# Notebook: a minibinder against a dienelactone hydrolase domain

The most distinctive feature of this site was a glutamate on a target helix, ringed by arginines from the binder. The target was a dienelactone hydrolase domain-containing protein from Orbiliaceae, and the binder was a 93-residue minibinder.

Target sequence: MFFVFPRFLVWFWTHRQGVSLPIITEFFKGLREQENAVGGKVGVAGFCWGGRYAVLMHPYVDAIYAAHPSFLQVPSEVEAVTKPISFALGDKDVVLRMAQVEKIRGILKKKEQLDSEVIVYEGMEHSFAVRGNPEIEAAKKGLEDSETQCVEWFTKHLN

Starting binder sequence: EYFPIPLPPGKIVLVVFFWADPEGFDEEFVDALRAALDGQDPREAIRSVLRFVREIRRDDDDDDDDDDDGAAIIVIDLDKGRLLFVARAPDRR

Here is the predicted structure of the unmutated complex.
Amino acid sequence: MFFVFPRFLVWFWTHRQGVSLPIITEFFKGLREQENAVGGKVGVAGFCWGGRYAVLMHPYVDAIYAAHPSFLQVPSEVEAVTKPISFALGDKDVVLRMAQVEKIRGILKKKEQLDSEVIVYEGMEHSFAVRGNPEIEAAKKGLEDSETQCVEWFTKHLN
Amino acid sequence: EYFPIPLPPGKIVLVVFFWADPEGFDEEFVDALRAALDGQDPREAIRSVLRFVREIRRDDDDDDDDDDDGAAIIVIDLDKGRLLFVARAPDRR
């Protein structure tokens, strides 16, 4: 049998930020507990607003990939990270600007026991990893390289 | 209502979390995603799901994406190359 459109995700859609965080947290917490019972590994890849929530779910996962996160609270939400994290960021992103990106780099550098990477893609704007125009060569490269970044990160951390 | 049904446990589970227009999540998309993941090794499964996310996001179009977008979650057993769960916002129309 199949499940295509669960009603709790209607709820999730309508309660995006302040209300959605508890719902998202309960999902990841339940998944973590289920996977702990079988020795399983959990990764999260998030994009835009999903990128911010991917960072916030760090207690419940083993590895994080976050592309151009929307409205990430810098420094606090990065300082809290306790799991391996890979950021795919654009240097023309007006939602997460380079001054904030440099703060992220500084924070993660101080976490010497935590594997992390911050990859900044030249000329790339917000949403480049999912909405980049593949007919523009530079944008196509940004799409492909950020995809490879994600694949390599989870290959490294979810084995 | 189909919530909640426990997900089958996997040895390596990837959650892909993004915002998208729910119109892109029809039954054909889900069937194509399931077929594309079936039996793939972990690296190809990750590539496949990311390409599906790009298709949804690229087709999603105009200036007010925040008003039209909703949560989208794709959950994959990477060890078996298998789609476990897909969830999206309800149809707004």

That glutamate was the target's Glu147. In the starting model, the binder's Arg47, Arg51 and Arg54, all on its second helix, formed salt bridges with it. Beside them, the binder's first strand (Ile12 to Trp19) paired with the target strand running from Lys41 to Phe47. Its alternate side chains met a greasy surface that included the target's Phe27, Phe28 and Phe154.

No laboratory measurements were used here; the structures and the effects on binding are all computational predictions. Each candidate was built on the reference, the best design so far, which was replaced only when a candidate was predicted to bind more tightly.

## Candidate 1

The mutations were leucine 7 to alanine and valine 16 to phenylalanine. In the reference, Leu7, in the binder's leading loop, packed against the target's Phe27, and its backbone hydrogen-bonded to Gln34. Val16, on the first strand, only grazed Ala45 and Phe47.

The pair was predicted to impair binding. Ala7 had no lasting contact, while Phe16 rested on Ala45. Alanine was probably too small to cover Phe27, though the two mutations were not separated.

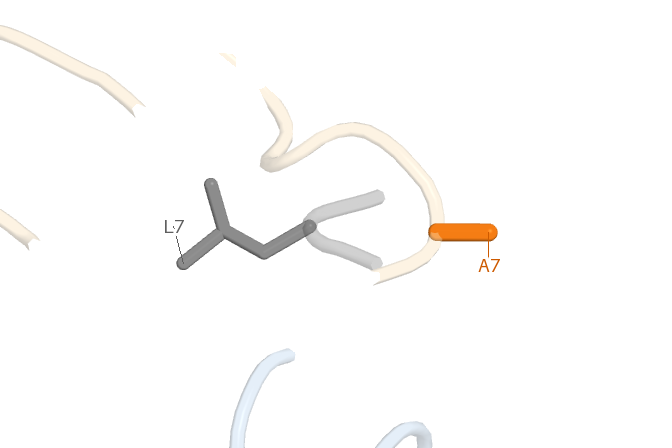
Close-up of leucine 7 to alanine, old binder laid onto the new pose, with the old side chain gray, the new one orange and target residues blue; none is close enough to be drawn. Dashes in these pictures mark polar contacts in a single prediction; only those that persist from model to model count as bonds in the text.

## Candidate 2

Two mutations were made outside the contact surface: glutamate 1 to aspartate and alanine 87 to arginine. Neither original residue held a steady target contact.

Predicted binding was essentially unchanged. The new residues made no steady contacts either, which fits the result. A salt bridge between the binder's Asp61 and the target's Arg131 disappeared without visible cost.

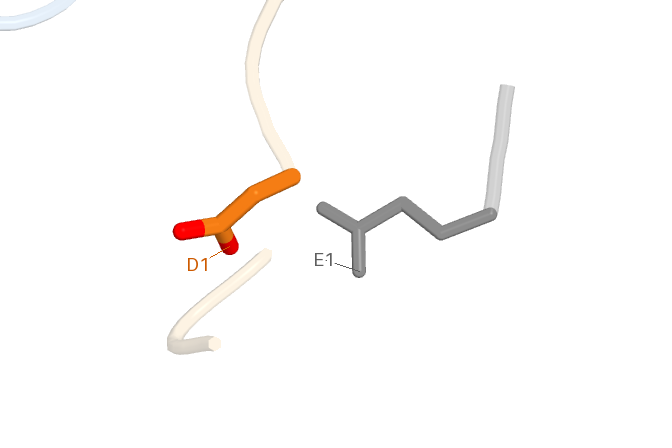
Close-up of glutamate 1 to aspartate, old binder laid onto the new pose; no target residue is close enough to be drawn.

## Candidate 3

The mutation was valine 13 to leucine, on the first strand. Val13 packed against the target's Leu31 and Glu35, and its backbone paired with Lys41 and Gly43.

This candidate was predicted to bind about as well as the reference. Leu13 kept all of those contacts, so one more carbon in a similar nonpolar side chain was probably tolerated.

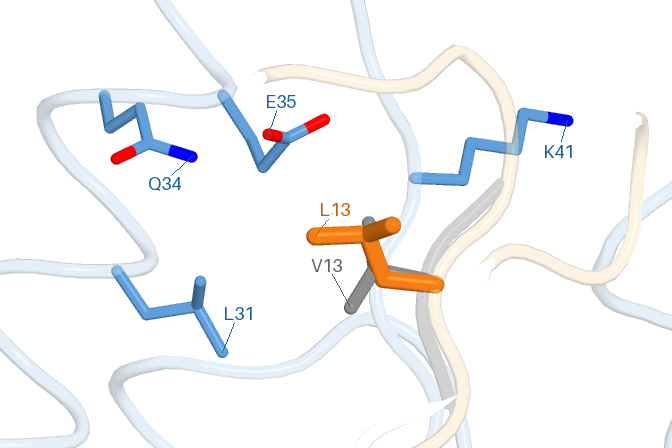
Close-up of valine 13 to leucine, with the target's Leu31, Gln34, Glu35 and Lys41.

## Candidate 4

The mutations were leucine 14 to arginine and aspartate 69 to serine. Leu14, on the first strand, packed against the target's Gly43, Val44 and Phe154. Asp69, in a loop, lightly brushed Arg16.

Binding was predicted to be far weaker. Arg14 reached Leu158 instead, Ser69 had no steady contact, and Lys11 lost its backbone pairing with the target's Lys41. A charged side chain likely suited this greasy spot poorly, but the serine's share is unknown.

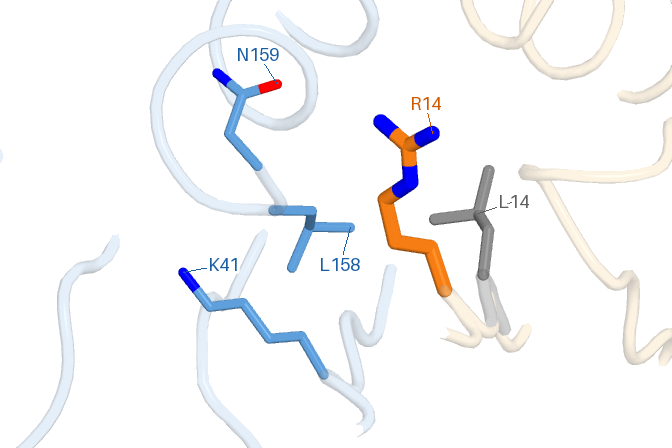
Close-up of leucine 14 to arginine, old binder laid onto the new pose, with the target's Lys41, Leu158 and Asn159.

## Candidate 5

The mutation was arginine 88 to lysine, on the binder's third strand. Arg88 made no steady contact with the target.

No real change in binding was predicted. Lys88 also stayed clear of steady contact, and it kept the positive charge, so little was expected to shift.

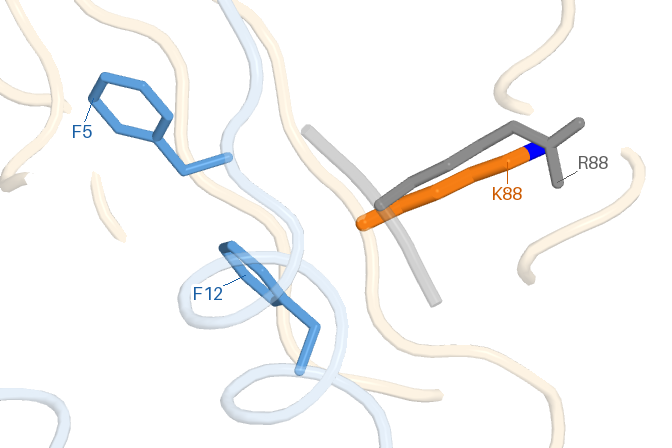
Close-up of arginine 88 to lysine, with the target's Phe5 and Phe12.

## Candidate 6

The mutation was valine 15 to leucine, in the middle of the first strand. Val15 packed against the target's Phe27 and Phe28, and its backbone paired with Gly43 and Ala45.

The candidate was predicted to bind more weakly than the reference. Leu15 had only a glancing contact with Ala45; the aromatic packing and the backbone pairing at this residue were gone. The larger side chain may not have fitted the space valine had filled.

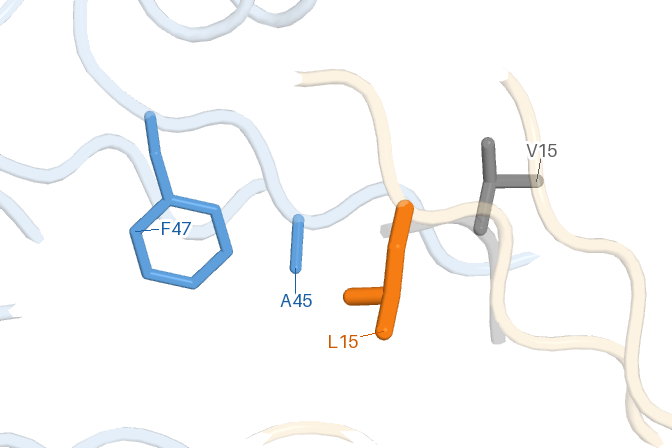
Close-up of valine 15 to leucine, old binder laid onto the new pose, with the target's Ala45 and Phe47.

## Candidate 7

The mutation was glutamate 1 to lysine, which reversed the charge at the start of the binder. Glu1 had no steady target contact.

Predicted binding held level. Lys1 found no steady partner either, so the charge probably sat too far from the target to matter much.

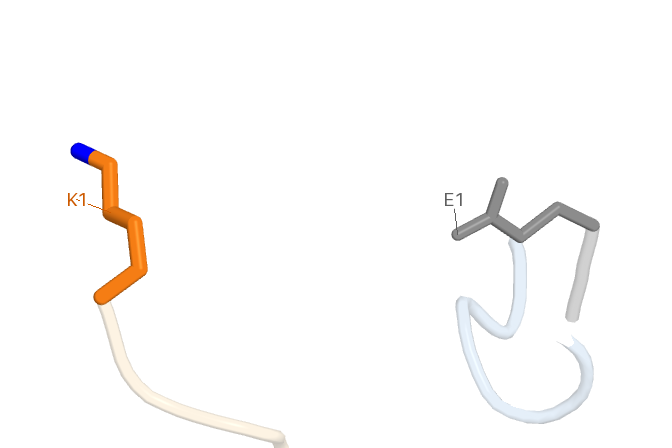
Close-up of glutamate 1 to lysine, old binder laid onto the new pose; no target residue is close enough to be drawn.

## Candidate 8

The mutation was aspartate 91 to methionine, in the loop near the binder's end. Asp91 made no steady contact with the target.

This change was predicted to improve binding. Met91 packed against the target's Ser20, and the binder's Arg58 now rested on Pro134. The gain probably came from replacing an idle charge with a longer, nonpolar side chain that could reach the surface. Met91 was carried forward in the new reference.

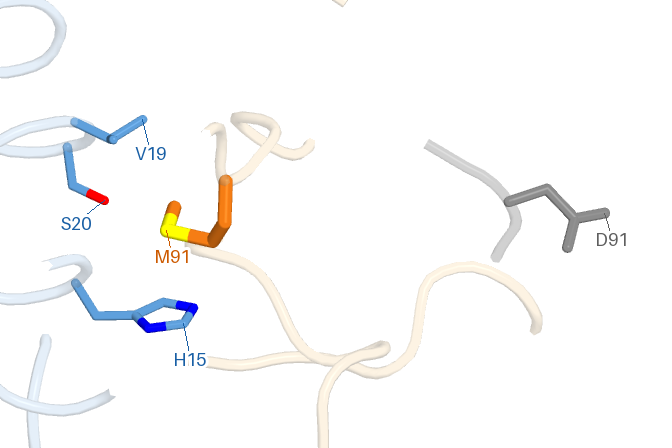
Close-up of aspartate 91 to methionine, old binder laid onto the new pose, with the target's His15, Val19 and Ser20.

## Candidate 9

With Met91 in place, the mutation was arginine 57 to aspartate, on the second helix. Arg57 packed against the target's Val130 and Arg131 and hydrogen-bonded to Arg131 through its backbone, although its own charge sat near that like-charged residue.

The mutation was predicted to impair binding, even though Asp57 formed a salt bridge with Arg131. The shorter side chain lost Val130, and the backbone hydrogen bond went too; together these losses may have outweighed the better charge match.

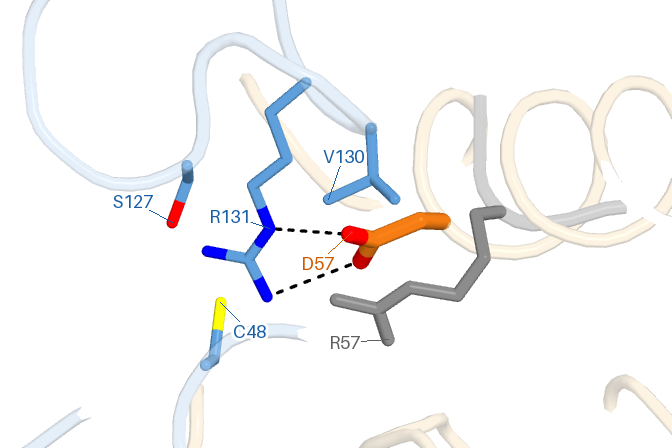
Close-up of arginine 57 to aspartate, with the target's Cys48, Ser127, Val130 and Arg131.

## Candidate 10

The mutation was arginine 92 to histidine, in the final loop. Arg92 made only slight contact with the target's Val19.

Binding was predicted to stay about the same. His92 settled against Gly18, while Arg58 lost its contact with Pro134. One marginal contact had replaced another, and the reference stood.

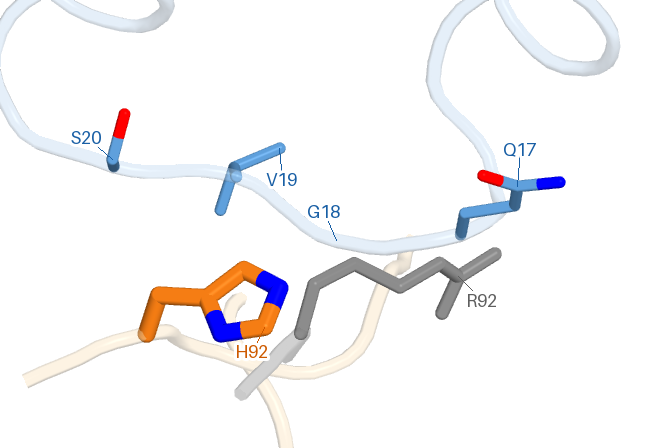
Close-up of arginine 92 to histidine, old binder laid onto the new pose, with the target's Gln17, Gly18, Val19 and Ser20.

## Candidate 11

The mutations were phenylalanine 17 to isoleucine, on the first strand, and phenylalanine 85 to arginine, on the third. Phe17 packed against the target's Ile24, Gly50 and Tyr53, with backbone pairing to Ala45 and Phe47. Phe85 packed against Phe27.

Together they were predicted to bind more tightly. Ile17 kept the backbone pairing and touched Ile24, Trp49 and Gly50, while Arg85 made no steady contact. Nearby, Phe3 gained Ile23 and Ile24, and Ala71 gained Trp49. The smaller residue 17 may have let its neighbors settle closer, but the two mutations were never tested apart. Both joined Met91 in the reference.

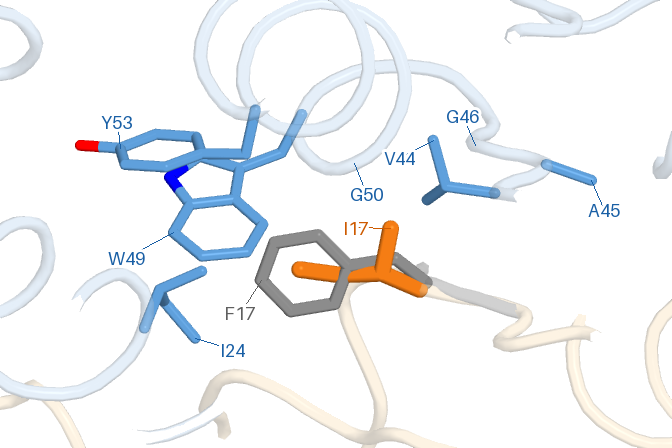
Close-up of phenylalanine 17 to isoleucine, with the target's Ile24, Val44, Ala45, Gly46, Trp49, Gly50 and Tyr53.

## Candidate 12

The mutations were leucine 7 to arginine and arginine 92 to histidine. Leu7 still packed against the target's Phe27 and hydrogen-bonded to Gln34 through its backbone; Arg92 now had no steady contact.

The double mutant was predicted to bind more weakly. Arg7 formed a salt bridge with the target's Glu35, and His92 packed against and hydrogen-bonded with Arg16. Those polar gains apparently did not repay the lost greasy contact with Phe27 and the contacts Phe3 lost to Ile23 and Ile24.

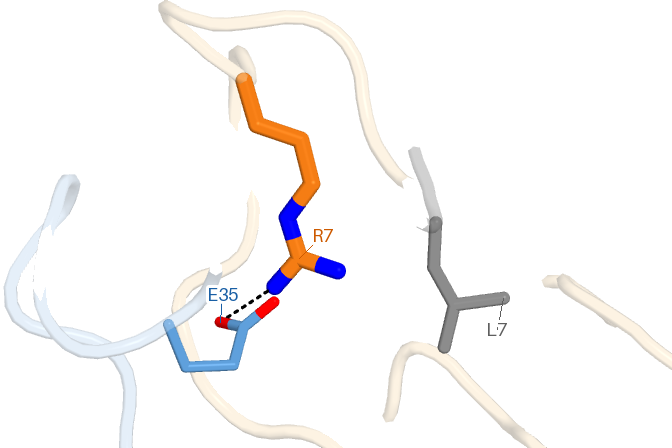
Close-up of leucine 7 to arginine, old binder laid onto the new pose, with the target's Glu35.

## Candidate 13

The mutations were leucine 14 to valine and alanine 89 to valine. Leu14 packed against the target's Gly43, Val44 and Phe154; Ala89, on the third strand, just met Ile23.

Binding was predicted to suffer. Val14 kept Gly43 and Phe154 but lost Val44, while Val89 gained Ser20, Ile23 and Ile24. The smaller residue 14 probably filled its space less well, though the pair leaves this unproven.

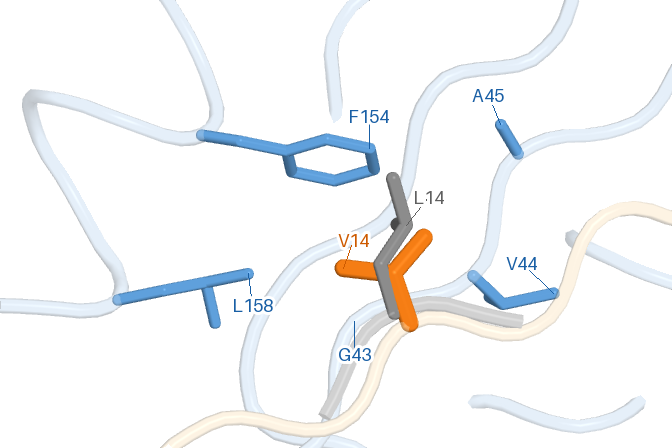
Close-up of leucine 14 to valine, with the target's Gly43, Val44, Ala45, Phe154 and Leu158.

## Candidate 14

Here leucine 7 to arginine was tested alone. The reference contacts were those with the target's Phe27 and, through the backbone, Gln34.

By itself, the mutation was predicted to impair binding. Arg7 packed against Glu35 and Val38 and formed a salt bridge with Glu35, but Phe27 was left uncovered by this residue. A charged side chain was probably a poor substitute for a greasy one here.

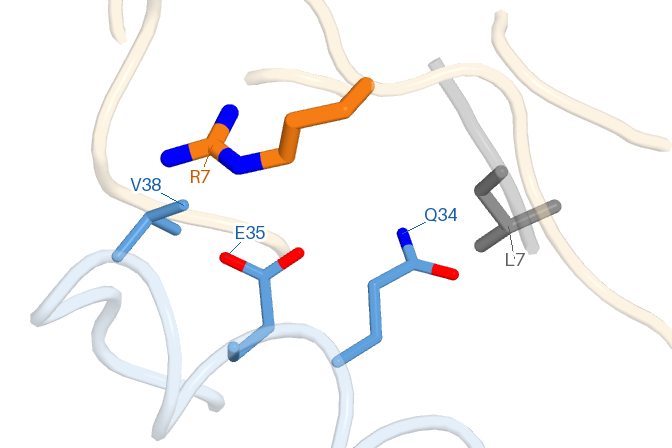
Close-up of leucine 7 to arginine, old binder laid onto the new pose, with the target's Gln34, Glu35 and Val38.

## Candidate 15

The mutations were phenylalanine 3 to alanine and arginine 47 to valine. Phe3, in the leading loop, packed against the target's Ile23, Ile24 and Phe27. Arg47, on the second helix, packed against Glu147 and Val151 and formed a salt bridge with Glu147.

Weaker binding was predicted. Ala3 had no steady contact, and Val47 touched only Glu147, without the salt bridge. Lost aromatic bulk and lost charge pairing could each have contributed; their shares cannot be divided.

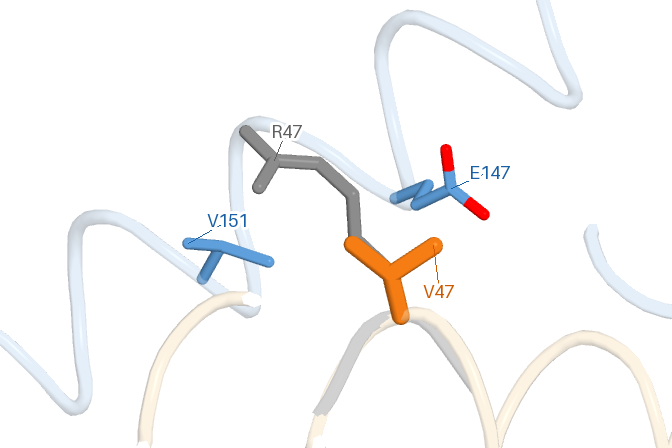
Close-up of arginine 47 to valine, with the target's Glu147 and Val151.

## Candidate 16

The mutations were leucine 14 to valine and valine 53 to isoleucine. Leu14 had its usual contacts with the target's Gly43, Val44 and Phe154, while Val53, on the second helix, was only marginally in touch with Val130.

The candidate was predicted to fall short of the reference. Val14 again lost Val44, and Ile53 was no closer to Val130 than before. The smaller side chain at 14 is the likelier cause, but not an isolated one.

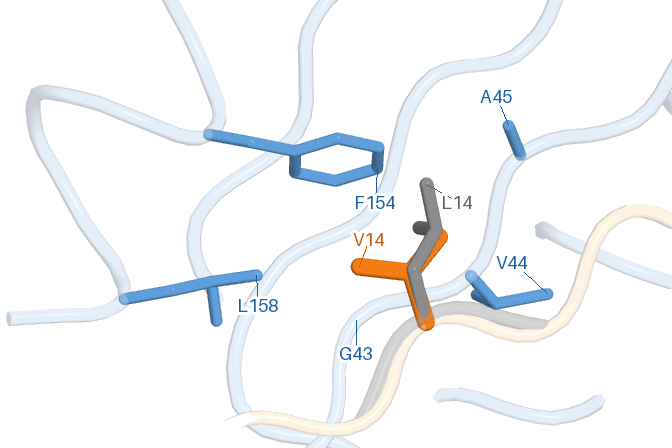
Close-up of leucine 14 to valine, with the target's Gly43, Val44, Ala45, Phe154 and Leu158.

## Candidate 17

Valine 13 to leucine was tried on the newer reference. Val13 packed against the target's Leu31 and Glu35 and paired through its backbone with Lys41 and Gly43.

Predicted binding was again nearly the same. Leu13 lost Leu31 but kept Glu35 and the backbone pairing, which may be why the change was tolerated.

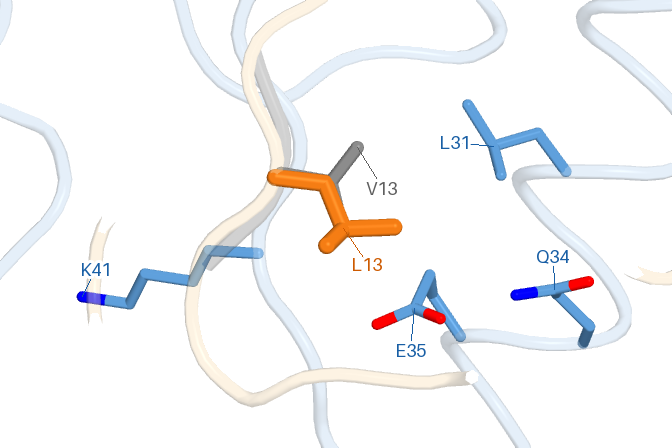
Close-up of valine 13 to leucine, with the target's Leu31, Gln34, Glu35 and Lys41.

## Candidate 18

The mutations were valine 13 to leucine and valine 16 to phenylalanine. Val13 had the contacts just described; Val16 packed against the target's Phe47.

The pair was predicted to match the reference, without a clear gain or loss. Leu13 kept Glu35 and its backbone pairing, and Phe16 exchanged Phe47 for Ala45. One nonpolar contact replacing another probably left the balance level.

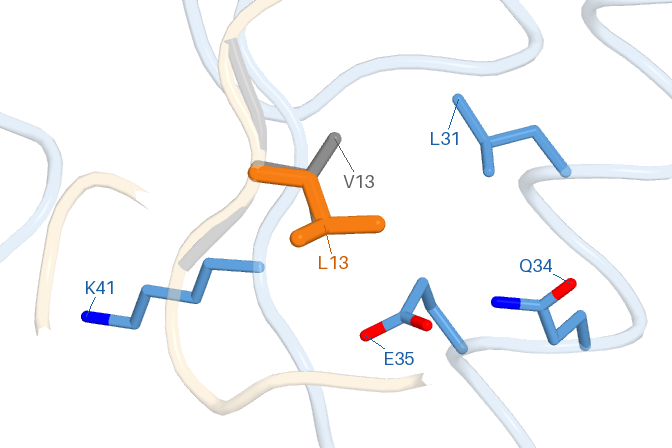
Close-up of valine 13 to leucine, with the target's Leu31, Gln34, Glu35 and Lys41.

## Final design

The last reference, and the best design by prediction, was the starting binder with Ile17, Arg85 and Met91.

Final binder sequence: EYFPIPLPPGKIVLVVIFWADPEGFDEEFVDALRAALDGQDPREAIRSVLRFVREIRRDDDDDDDDDDDGAAIIVIDLDKGRLLRVARAPMRR

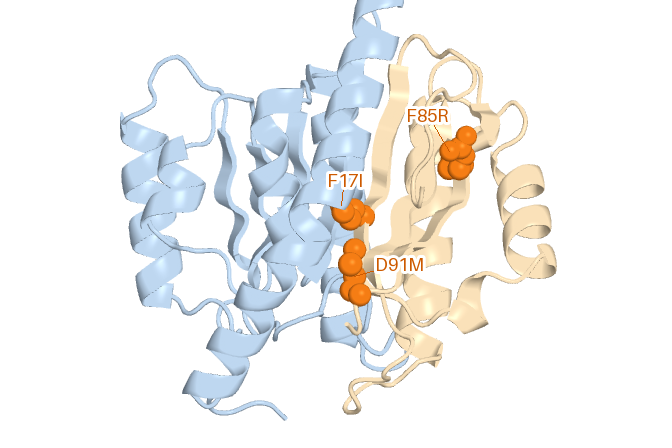
The whole final complex, target pale blue and binder pale orange, with the side chains that differ from the start as orange spheres.

## What this target wants from a binder

The predictions favored a binder strand paired with the target's Lys41 to Phe47 and carrying nonpolar side chains of fitted size. At binder position 14, leucine was favored: valine twice accompanied weaker predicted binding and arginine a much larger loss, though always alongside another mutation. Position 15 favored valine over leucine, whereas position 13 accepted either. Position 16 took phenylalanine without loss when paired with leucine 13. Isoleucine at 17 came with a predicted gain, but arginine 85 shared it.

In the leading loop, position 7 called for a greasy side chain over the target's Phe27. Arginine there was predicted to weaken binding even alone, despite its salt bridge with Glu35. Phe3 also looked useful, although it was tested only together with a change at Arg47.

On the second helix, arginines facing the target's Glu147 made sensible charge partners, but their individual worth was not isolated. At position 57, arginine was favored over aspartate even beside the target's Arg131, so matching charge alone was a poor guide. Near the binder's end, methionine 91 gave a predicted gain by itself, which favors nonpolar reach toward the target's Ser20.

Positions 1 and 88, away from steady contact, tolerated change with little predicted effect. The predictions advise against putting charge into the greasy patches, shrinking leucine 14, or enlarging valine 15.